The starting design was a 65-residue helical minibinder, modelled against a Rab-GAP TBC domain-containing protein from Bilateria.

Target sequence: MPREQLDVVEADSFWCVSALLDTIQDNYTFAQPGIQRKIVQLKHLMSRVDRQLHQHLESHGIEYLQFAFRWMNNLLMREIPLRATIRLWDTYLSERNGFSQFHGYVCAAFLRMWSKQLQAEKDFQGIMILLQSLPTHSWGDQQICELTADAYSLMSVFEGAKNHLINESTPSAQS

Starting binder: MDLFRELRKVLEENPGLSDPGKLAIILSKRIFELGFEDDPEFASLSFQEIIEIVKRELEEYRRRN

The two are predicted to dock like this:
Amino acid sequence: MPREQLDVVEADSFWCVSALLDTIQDNYTFAQPGIQRKIVQLKHLMSRVDRQLHQHLESHGIEYLQFAFRWMNNLLMREIPLRATIRLWDTYLSERNGFSQFHGYVCAAFLRMWSKQLQAEKDFQGIMILLQSLPTHSWGDQQICELTADAYSLMSVFEGAKNHLINESTPSAQS
Amino acid sequence: MDLFRELRKVLEENPGLSDPGKLAIILSKRIFELGFEDDPEFASLSFQEIIEIVKRELEEYRRRN
């Protein structure tokens, strides 16, 4: 095949991908209220499951958006090794009703695993450097097993409690 | 590497799966297994962008089949 024809085919394919990405990126910025909502939910969850860490982050001016957008946007694939990512994602594939809700609890469990180290950091810069470079380079199946077990535990407690509270807070015909 | 060709294979291999998030995971795992995780066509995309590509291709694929 002539090099000129190969270059034309590659350029056409690249142009199509680039045009699609431009459209997605424009809509992505304005159409990501779902990620913003999930970050708010993560913040509220952390205030209940690890109040000391939550207050430490708040008192040092750490906003959850500053680190958790990347966790939500990339499903943690930028935070853990490839093998660990694949292990986590196999768990996500097994979720019958999708993994979006579970991922929120995974992020909470993930953040909580570093609670003591984060609280040992004394200022905004130290906390943010650690959050952006959490030491997960050696993570494998064992760490993911613990992470997902913790996430399921959190989900069981908080989704069960939400269902109970919703049922009891509904205006009762009995009263 | 041709991301859309790999995606069409994923759709063909998973005809009963309509969850774009799960299809995006399967596609990404396929790219990892092929050793193309650093290919610019894939590496420049966030996972959410991969989901949007999957949604559009799934709609077109199901319309044709």

All structures and binding outcomes were computational estimates, and none was measured.

Binder helix 2 laid Ile25, Ile26, Ser28 and Phe32 across a largely hydrophobic surface around target Trp89 and Leu93, while its Lys22 and Lys29 made polar contacts. At the start of helix 4, binder Phe47 and Gln48 met target Asn73 and Asn74. Each mutant was built from, and compared with, the best design so far, called the parent sequence.

## Mutant 1: E41M/I53M

In the E41M/I53M mutant, predicted recognition of the target was poorer than in the parent sequence. Binder Glu41 had no stable contact, Ile53 only grazed target Ile24, and neither methionine found a steady partner. The backbone of binder Ala43 lost its hydrogen bond to target Arg78, suggesting an indirect effect.

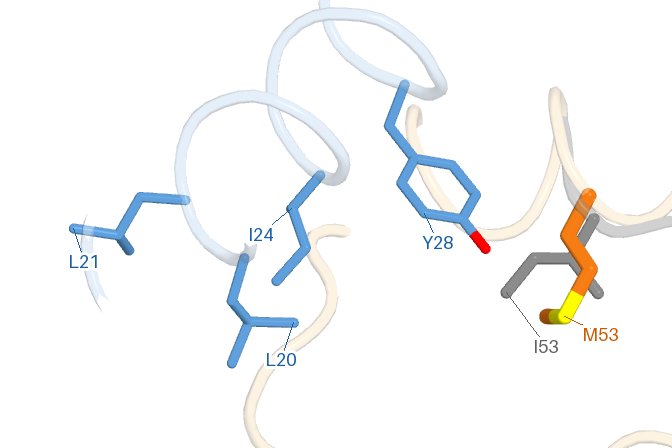
I53M near target Leu20, Leu21, Ile24 and Tyr28, with the old side chain gray, the new one orange and target residues blue. Here and below, any dashes link polar atoms that lie close in one sampled model; some don't hold up in repeat predictions, and the text doesn't count them.

## Mutant 2: I25W

In terms of predicted binding, I25W was a large step backward. Binder Ile25 had nestled among target Leu75, Trp89, Tyr92, Leu93 and Phe99. With tryptophan the binder could not be placed reliably, probably because the indole was too bulky for this hydrophobic pocket.

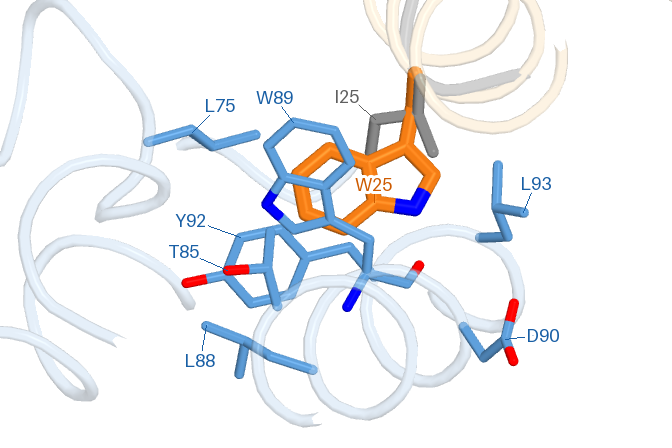
I25W overlaid on the parent pose, near target Leu75, Trp89, Tyr92 and Leu93.

## Mutant 3: I25Y/Q48D

Next to the parent sequence, I25Y/Q48D was predicted to bind far worse, and its pose was uncertain. Tyrosine may have crowded the same pocket, while aspartate put a charge where binder Gln48 had lain against target Tyr28, Ile35 and Asn73. Either edit could have been responsible.

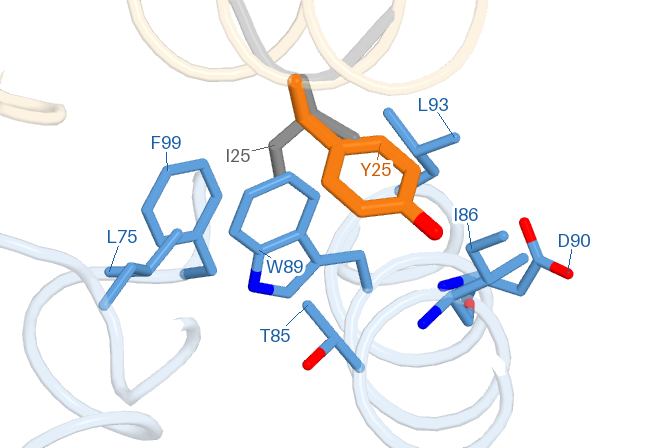
I25Y overlaid on the parent pose, near target Trp89, Leu93 and Phe99.

## Mutant 4: I26V/E37I

Computed affinity following I26V/E37I decreased sharply. Binder Val26 still met target Leu93, and loop position 37 still only brushed target Leu82. However, the binder shifted: its Glu52 gained contact with target Tyr28, but its Phe47 left target Trp89, and hydrogen bonds to target Asn74 and Arg78 disappeared.

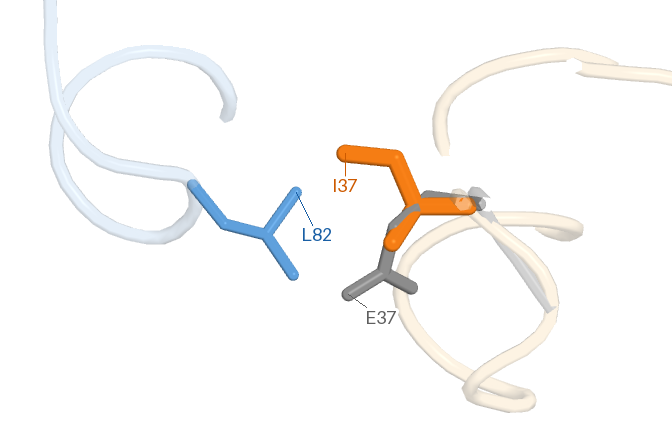
E37I beside target Leu82, with the old binder overlaid on the new pose.

## Mutant 5: D19S/G21F

The D19S/G21F mutant was modelled as a much looser binder, with no dependable pose. Binder Asp19 and Gly21 had only skimmed target Gly98 and Phe99, respectively. There may have been no room for a ring in place of glycine, though the edits were not separated.

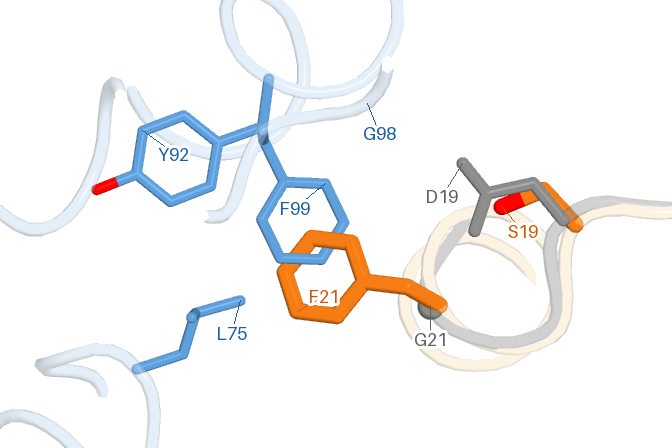
D19S/G21F overlaid on the parent pose, near target Tyr92, Gly98 and Phe99.

## Mutant 6: S46T

With S46T, predicted binding suffered greatly. Binder Ser46, in the loop before helix 4, had lightly touched target Tyr28, Asn73 and Asn74. Threonine pressed against that Asn73, and binder Gln48 lost its hydrogen bond to the target Met72 backbone. The added methyl group may have disturbed this close-fitting junction.

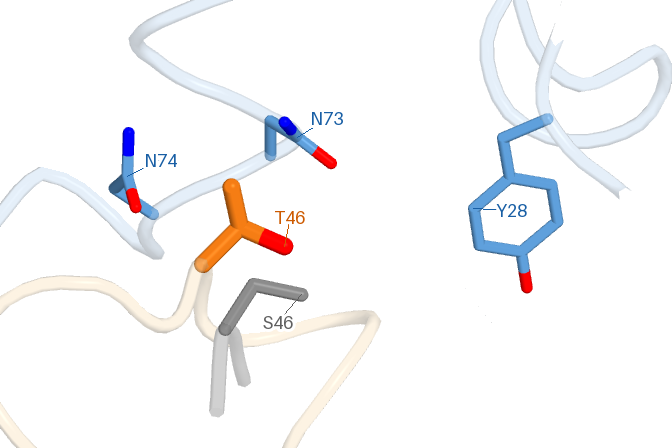
S46T beside target Tyr28, Asn73 and Asn74.

## Mutant 7: F47W

In the F47W mutant, computed recognition was far poorer. Binder Phe47 had rested against target Asn74, Leu75 and Trp89, with its backbone hydrogen-bonded to target Asn73 and Asn74. Tryptophan gave no trustworthy pose, suggesting that the larger ring did not fit.

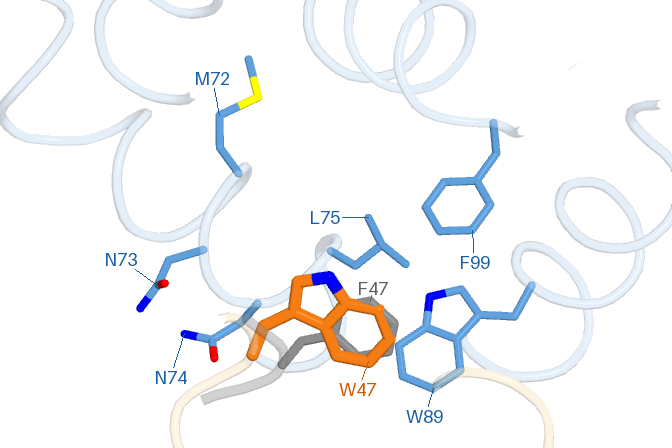
F47W overlaid on the parent pose, near target Asn73, Asn74, Leu75 and Trp89.

## Mutant 8: K29P

For predicted binding, K29P was a major setback, and the binder's placement became unclear. Binder Lys29 had formed a salt bridge with target Asp90. Proline has neither a charge nor a backbone NH, so it probably distorted helix 2 as well as removing that pairing.

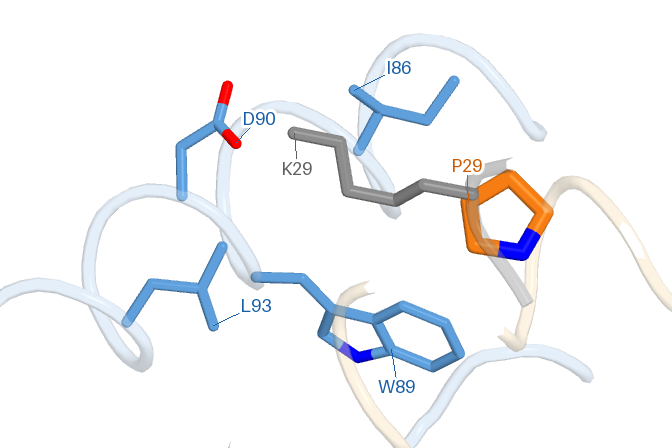
K29P overlaid on the parent pose, near target Trp89 and Asp90.

## Mutant 9: K22T

Compared with the parent sequence, K22T was expected to bind far worse. Binder Lys22 had lain along target Leu93 and Phe99 and hydrogen-bonded to the backbone of target Leu93 and Glu95. Threonine was presumably too short to do both jobs, and no reliable pose emerged.

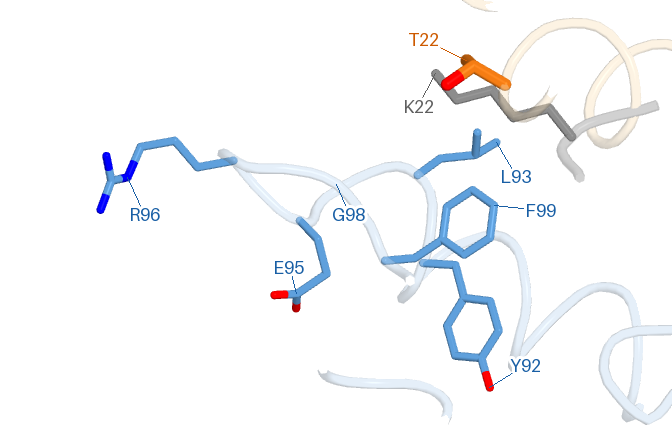
K22T near target Leu93, Glu95 and Phe99.

## Mutant 10: F47S/Q48N

Predicted affinity following F47S/Q48N increased. Binder Ser47 gave up contact with target Trp89 but added a hydrogen bond to the target Asn74 backbone. The shorter Asn48 let go of target Tyr28, Ile35 and Met72, yet both positions kept their backbone bonds to target Asn73. The pose shifted, and binder Ala43 lost its bond to target Arg78.

Smaller side chains may have let helix 4 seat more comfortably, although neither edit could be credited alone. This mutant became the parent sequence.

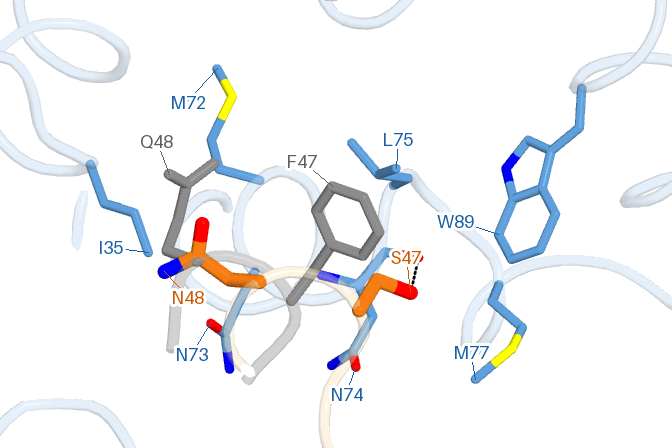
F47S/Q48N near target Asn73, Asn74, Leu75 and Trp89.

## Mutant 11: K22R/F32Y

The K22R/F32Y mutant was predicted to be a much looser binder, and its pose was unresolved. Arginine kept the charge of binder Lys22 but changed its hydrogen-bonding geometry. Tyrosine added a hydroxyl where binder Phe32 had sat among the nonpolar target residues Met77, Leu82, Ile86 and Trp89. Either change might have been costly.

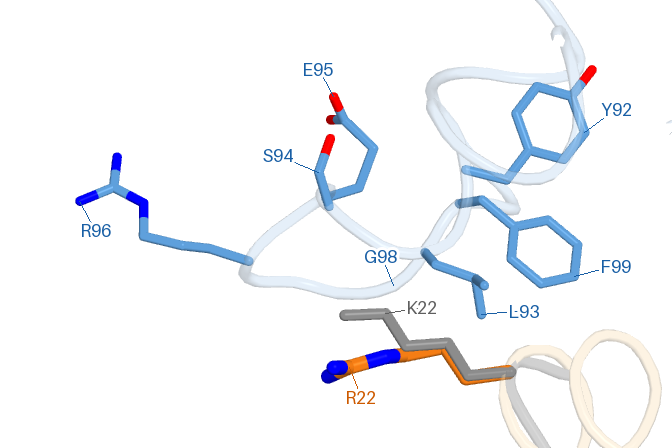
K22R overlaid on the parent pose, near target Leu93, Glu95 and Phe99.

## Mutant 12: K22L/K29Q

With K22L/K29Q, modelled binding suffered severely, leaving no credible pose. The leucine side chain could not hydrogen-bond to the target backbone, and neutral glutamine could not form a salt bridge with target Asp90. Helix 2 had probably lost its polar anchoring.

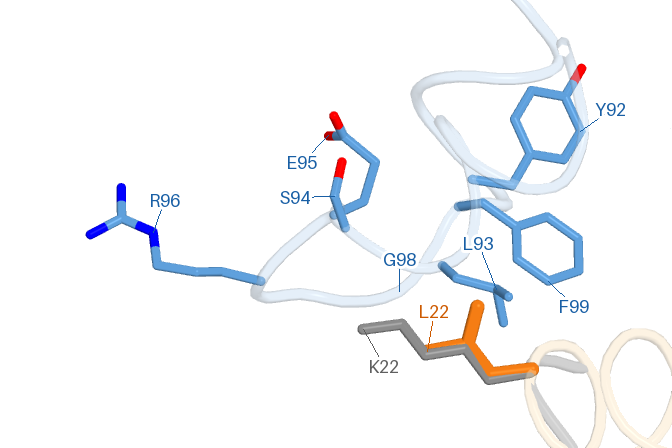
K22L overlaid on the parent pose, near target Leu93, Glu95 and Phe99.

## Mutant 13: D19E/I26M

In the D19E/I26M mutant, predicted recognition was far poorer, and the binder could not be positioned with confidence. Both edits lengthened binder side chains, at position 19 near target Gly98 and at position 26 against target Leu93. The earlier contacts did not explain so large a loss.

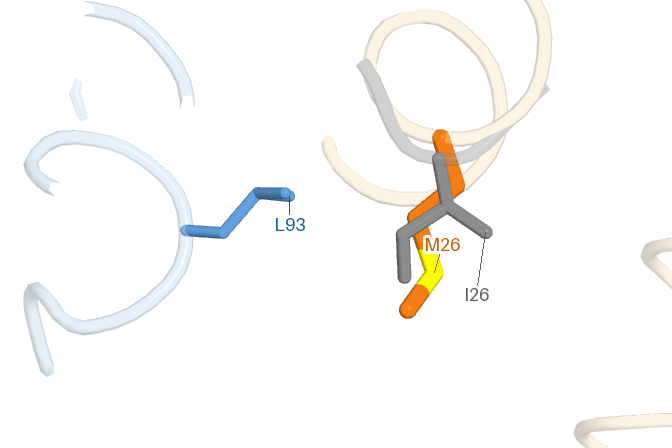
I26M beside target Leu93.

## Mutant 14: G21I/G35R

In terms of computed binding, G21I/G35R was a long step backward, with no settled pose. Binder Gly35 lay in a loop without lasting target contact, whereas Gly21 lay close to target Phe99. Crowding at position 21 would also fit the D19S/G21F result, but neither mutant isolated it.

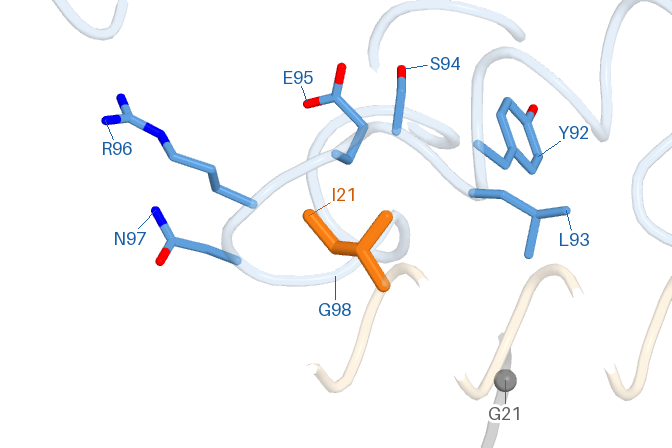
G21I overlaid on the parent pose, near target Tyr92, Leu93 and Gly98.

## Mutant 15: S28D

Next to the parent sequence, S28D was predicted to bind far worse. Binder Ser28 had sat against target Trp89. Aspartate yielded no reliable pose, plausibly because burying a negative charge against an indole ring is unfavorable.

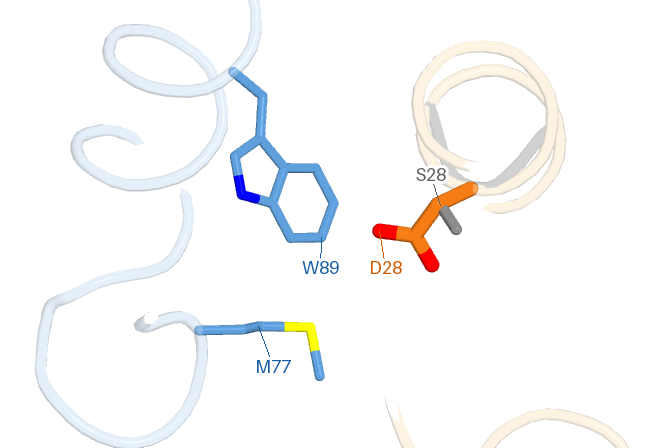
S28D overlaid on the parent pose, near target Met77 and Trp89.

## Mutant 16: S28I

Expected affinity following S28I decreased steeply. Isoleucine kept the contact with target Trp89, but binder Phe32, a helical turn away, lost target Ile86 and Trp89. The branched side chain may have propped its neighbor off the surface.

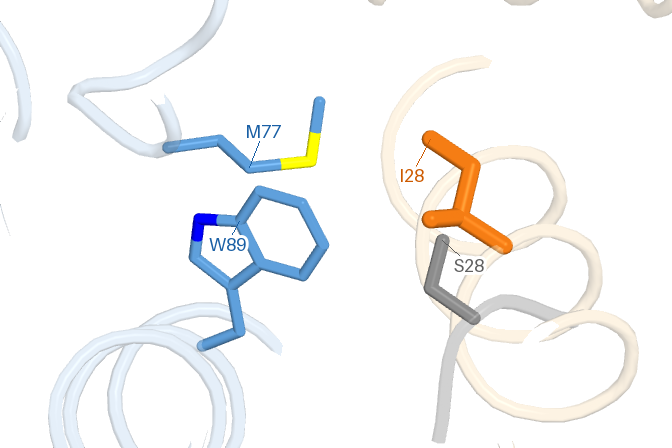
S28I beside target Met77 and Trp89.

## Mutant 17: S47I

The S47I mutant was modelled as a tighter binder than the parent sequence. Binder Ile47 lost serine's side-chain hydrogen bond but kept the backbone bonds to target Asn73 and Asn74. It still touched target Leu75 and now also reached target Met77 and Trp89. A medium-sized hydrophobic group apparently filled this space better than serine or an aromatic ring. The edit was carried forward alongside Asn48.

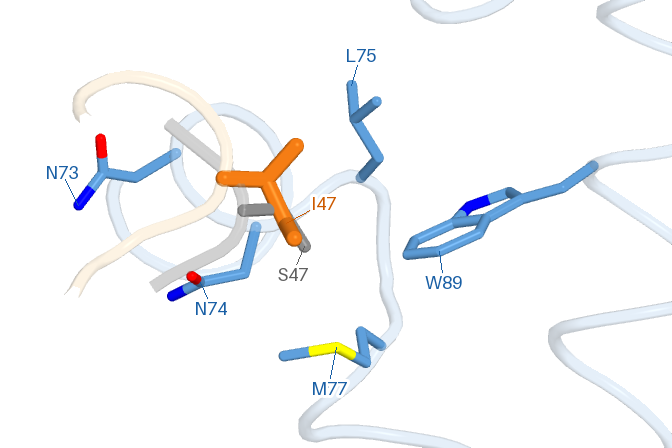
S47I among target Asn73, Asn74, Leu75, Met77 and Trp89.

## Mutant 18: S28A

With S28A, predicted binding suffered greatly. Binder Ala28 touched target Trp89 as serine had, so the contacts left the loss unexplained. Taken with S28D and S28I, it suggested a need for a small, polar, uncharged side chain.

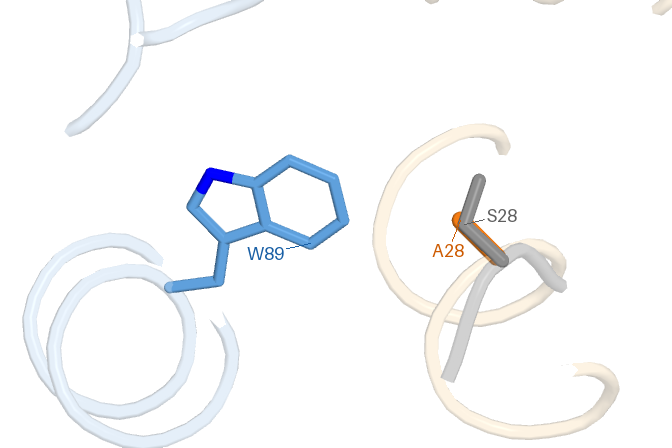
S28A beside target Trp89.

## Mutant 19: N48Q

In the N48Q mutant, predicted recognition was about equal to that of the parent sequence. Binder Gln48 regained target Tyr28 and Ile35 and the hydrogen bond to the target Met72 backbone, without clear benefit, so Asn48 stayed. The backbone bond to target Asn73, common to both residues, may have mattered more than side-chain reach.

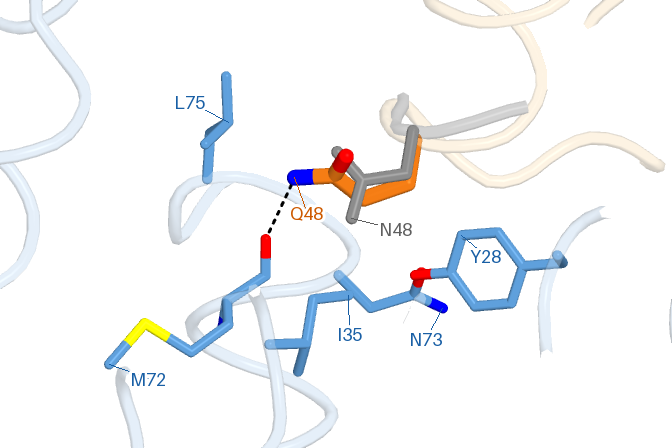
N48Q near target Tyr28, Ile35, Met72 and Asn73.

## The resulting design

The best design came from mutant 17 and differed from the start by F47I/Q48N. It was predicted to bind far better than the starting design, with a confidently modelled interface.

Final binder: MDLFRELRKVLEENPGLSDPGKLAIILSKRIFELGFEDDPEFASLSINEIIEIVKRELEEYRRRN

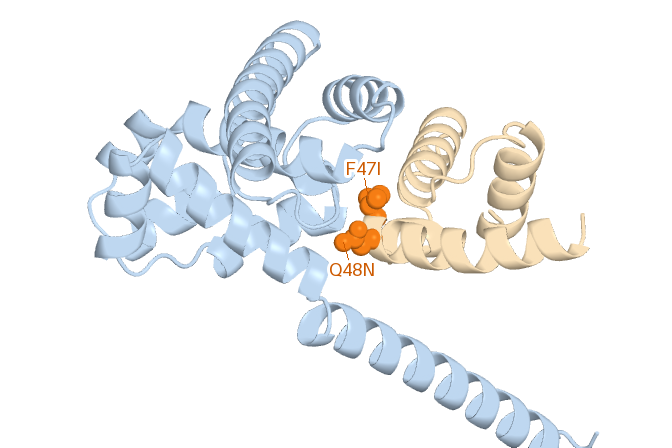
The final complex, with the target pale blue, the binder pale orange and the F47I/Q48N side chains as orange spheres.

The predictions favored a binder whose helix 2 covered the surface around target Trp89 and Leu93 with hydrophobic Ile25, Ile26 and Phe32, and kept the small, polar Ser28 against that tryptophan. They also favored long, positive lysines, with binder Lys22 reaching the target backbone and Lys29 pairing with target Asp90.

At the start of helix 4, they favored backbone hydrogen bonds to target Asn73 and Asn74. The preferred binder side chains there were serine at 46, which hydrogen-bonded to target Asn73 in the final model, a medium-sized aliphatic group at 47, and either amide at 48. They disfavored tryptophan at 25 or 47, threonine at 22 or 46, proline at 29 and every replacement tried at 28. Bulk at binder Gly21 also looked risky, although that evidence came only from paired edits.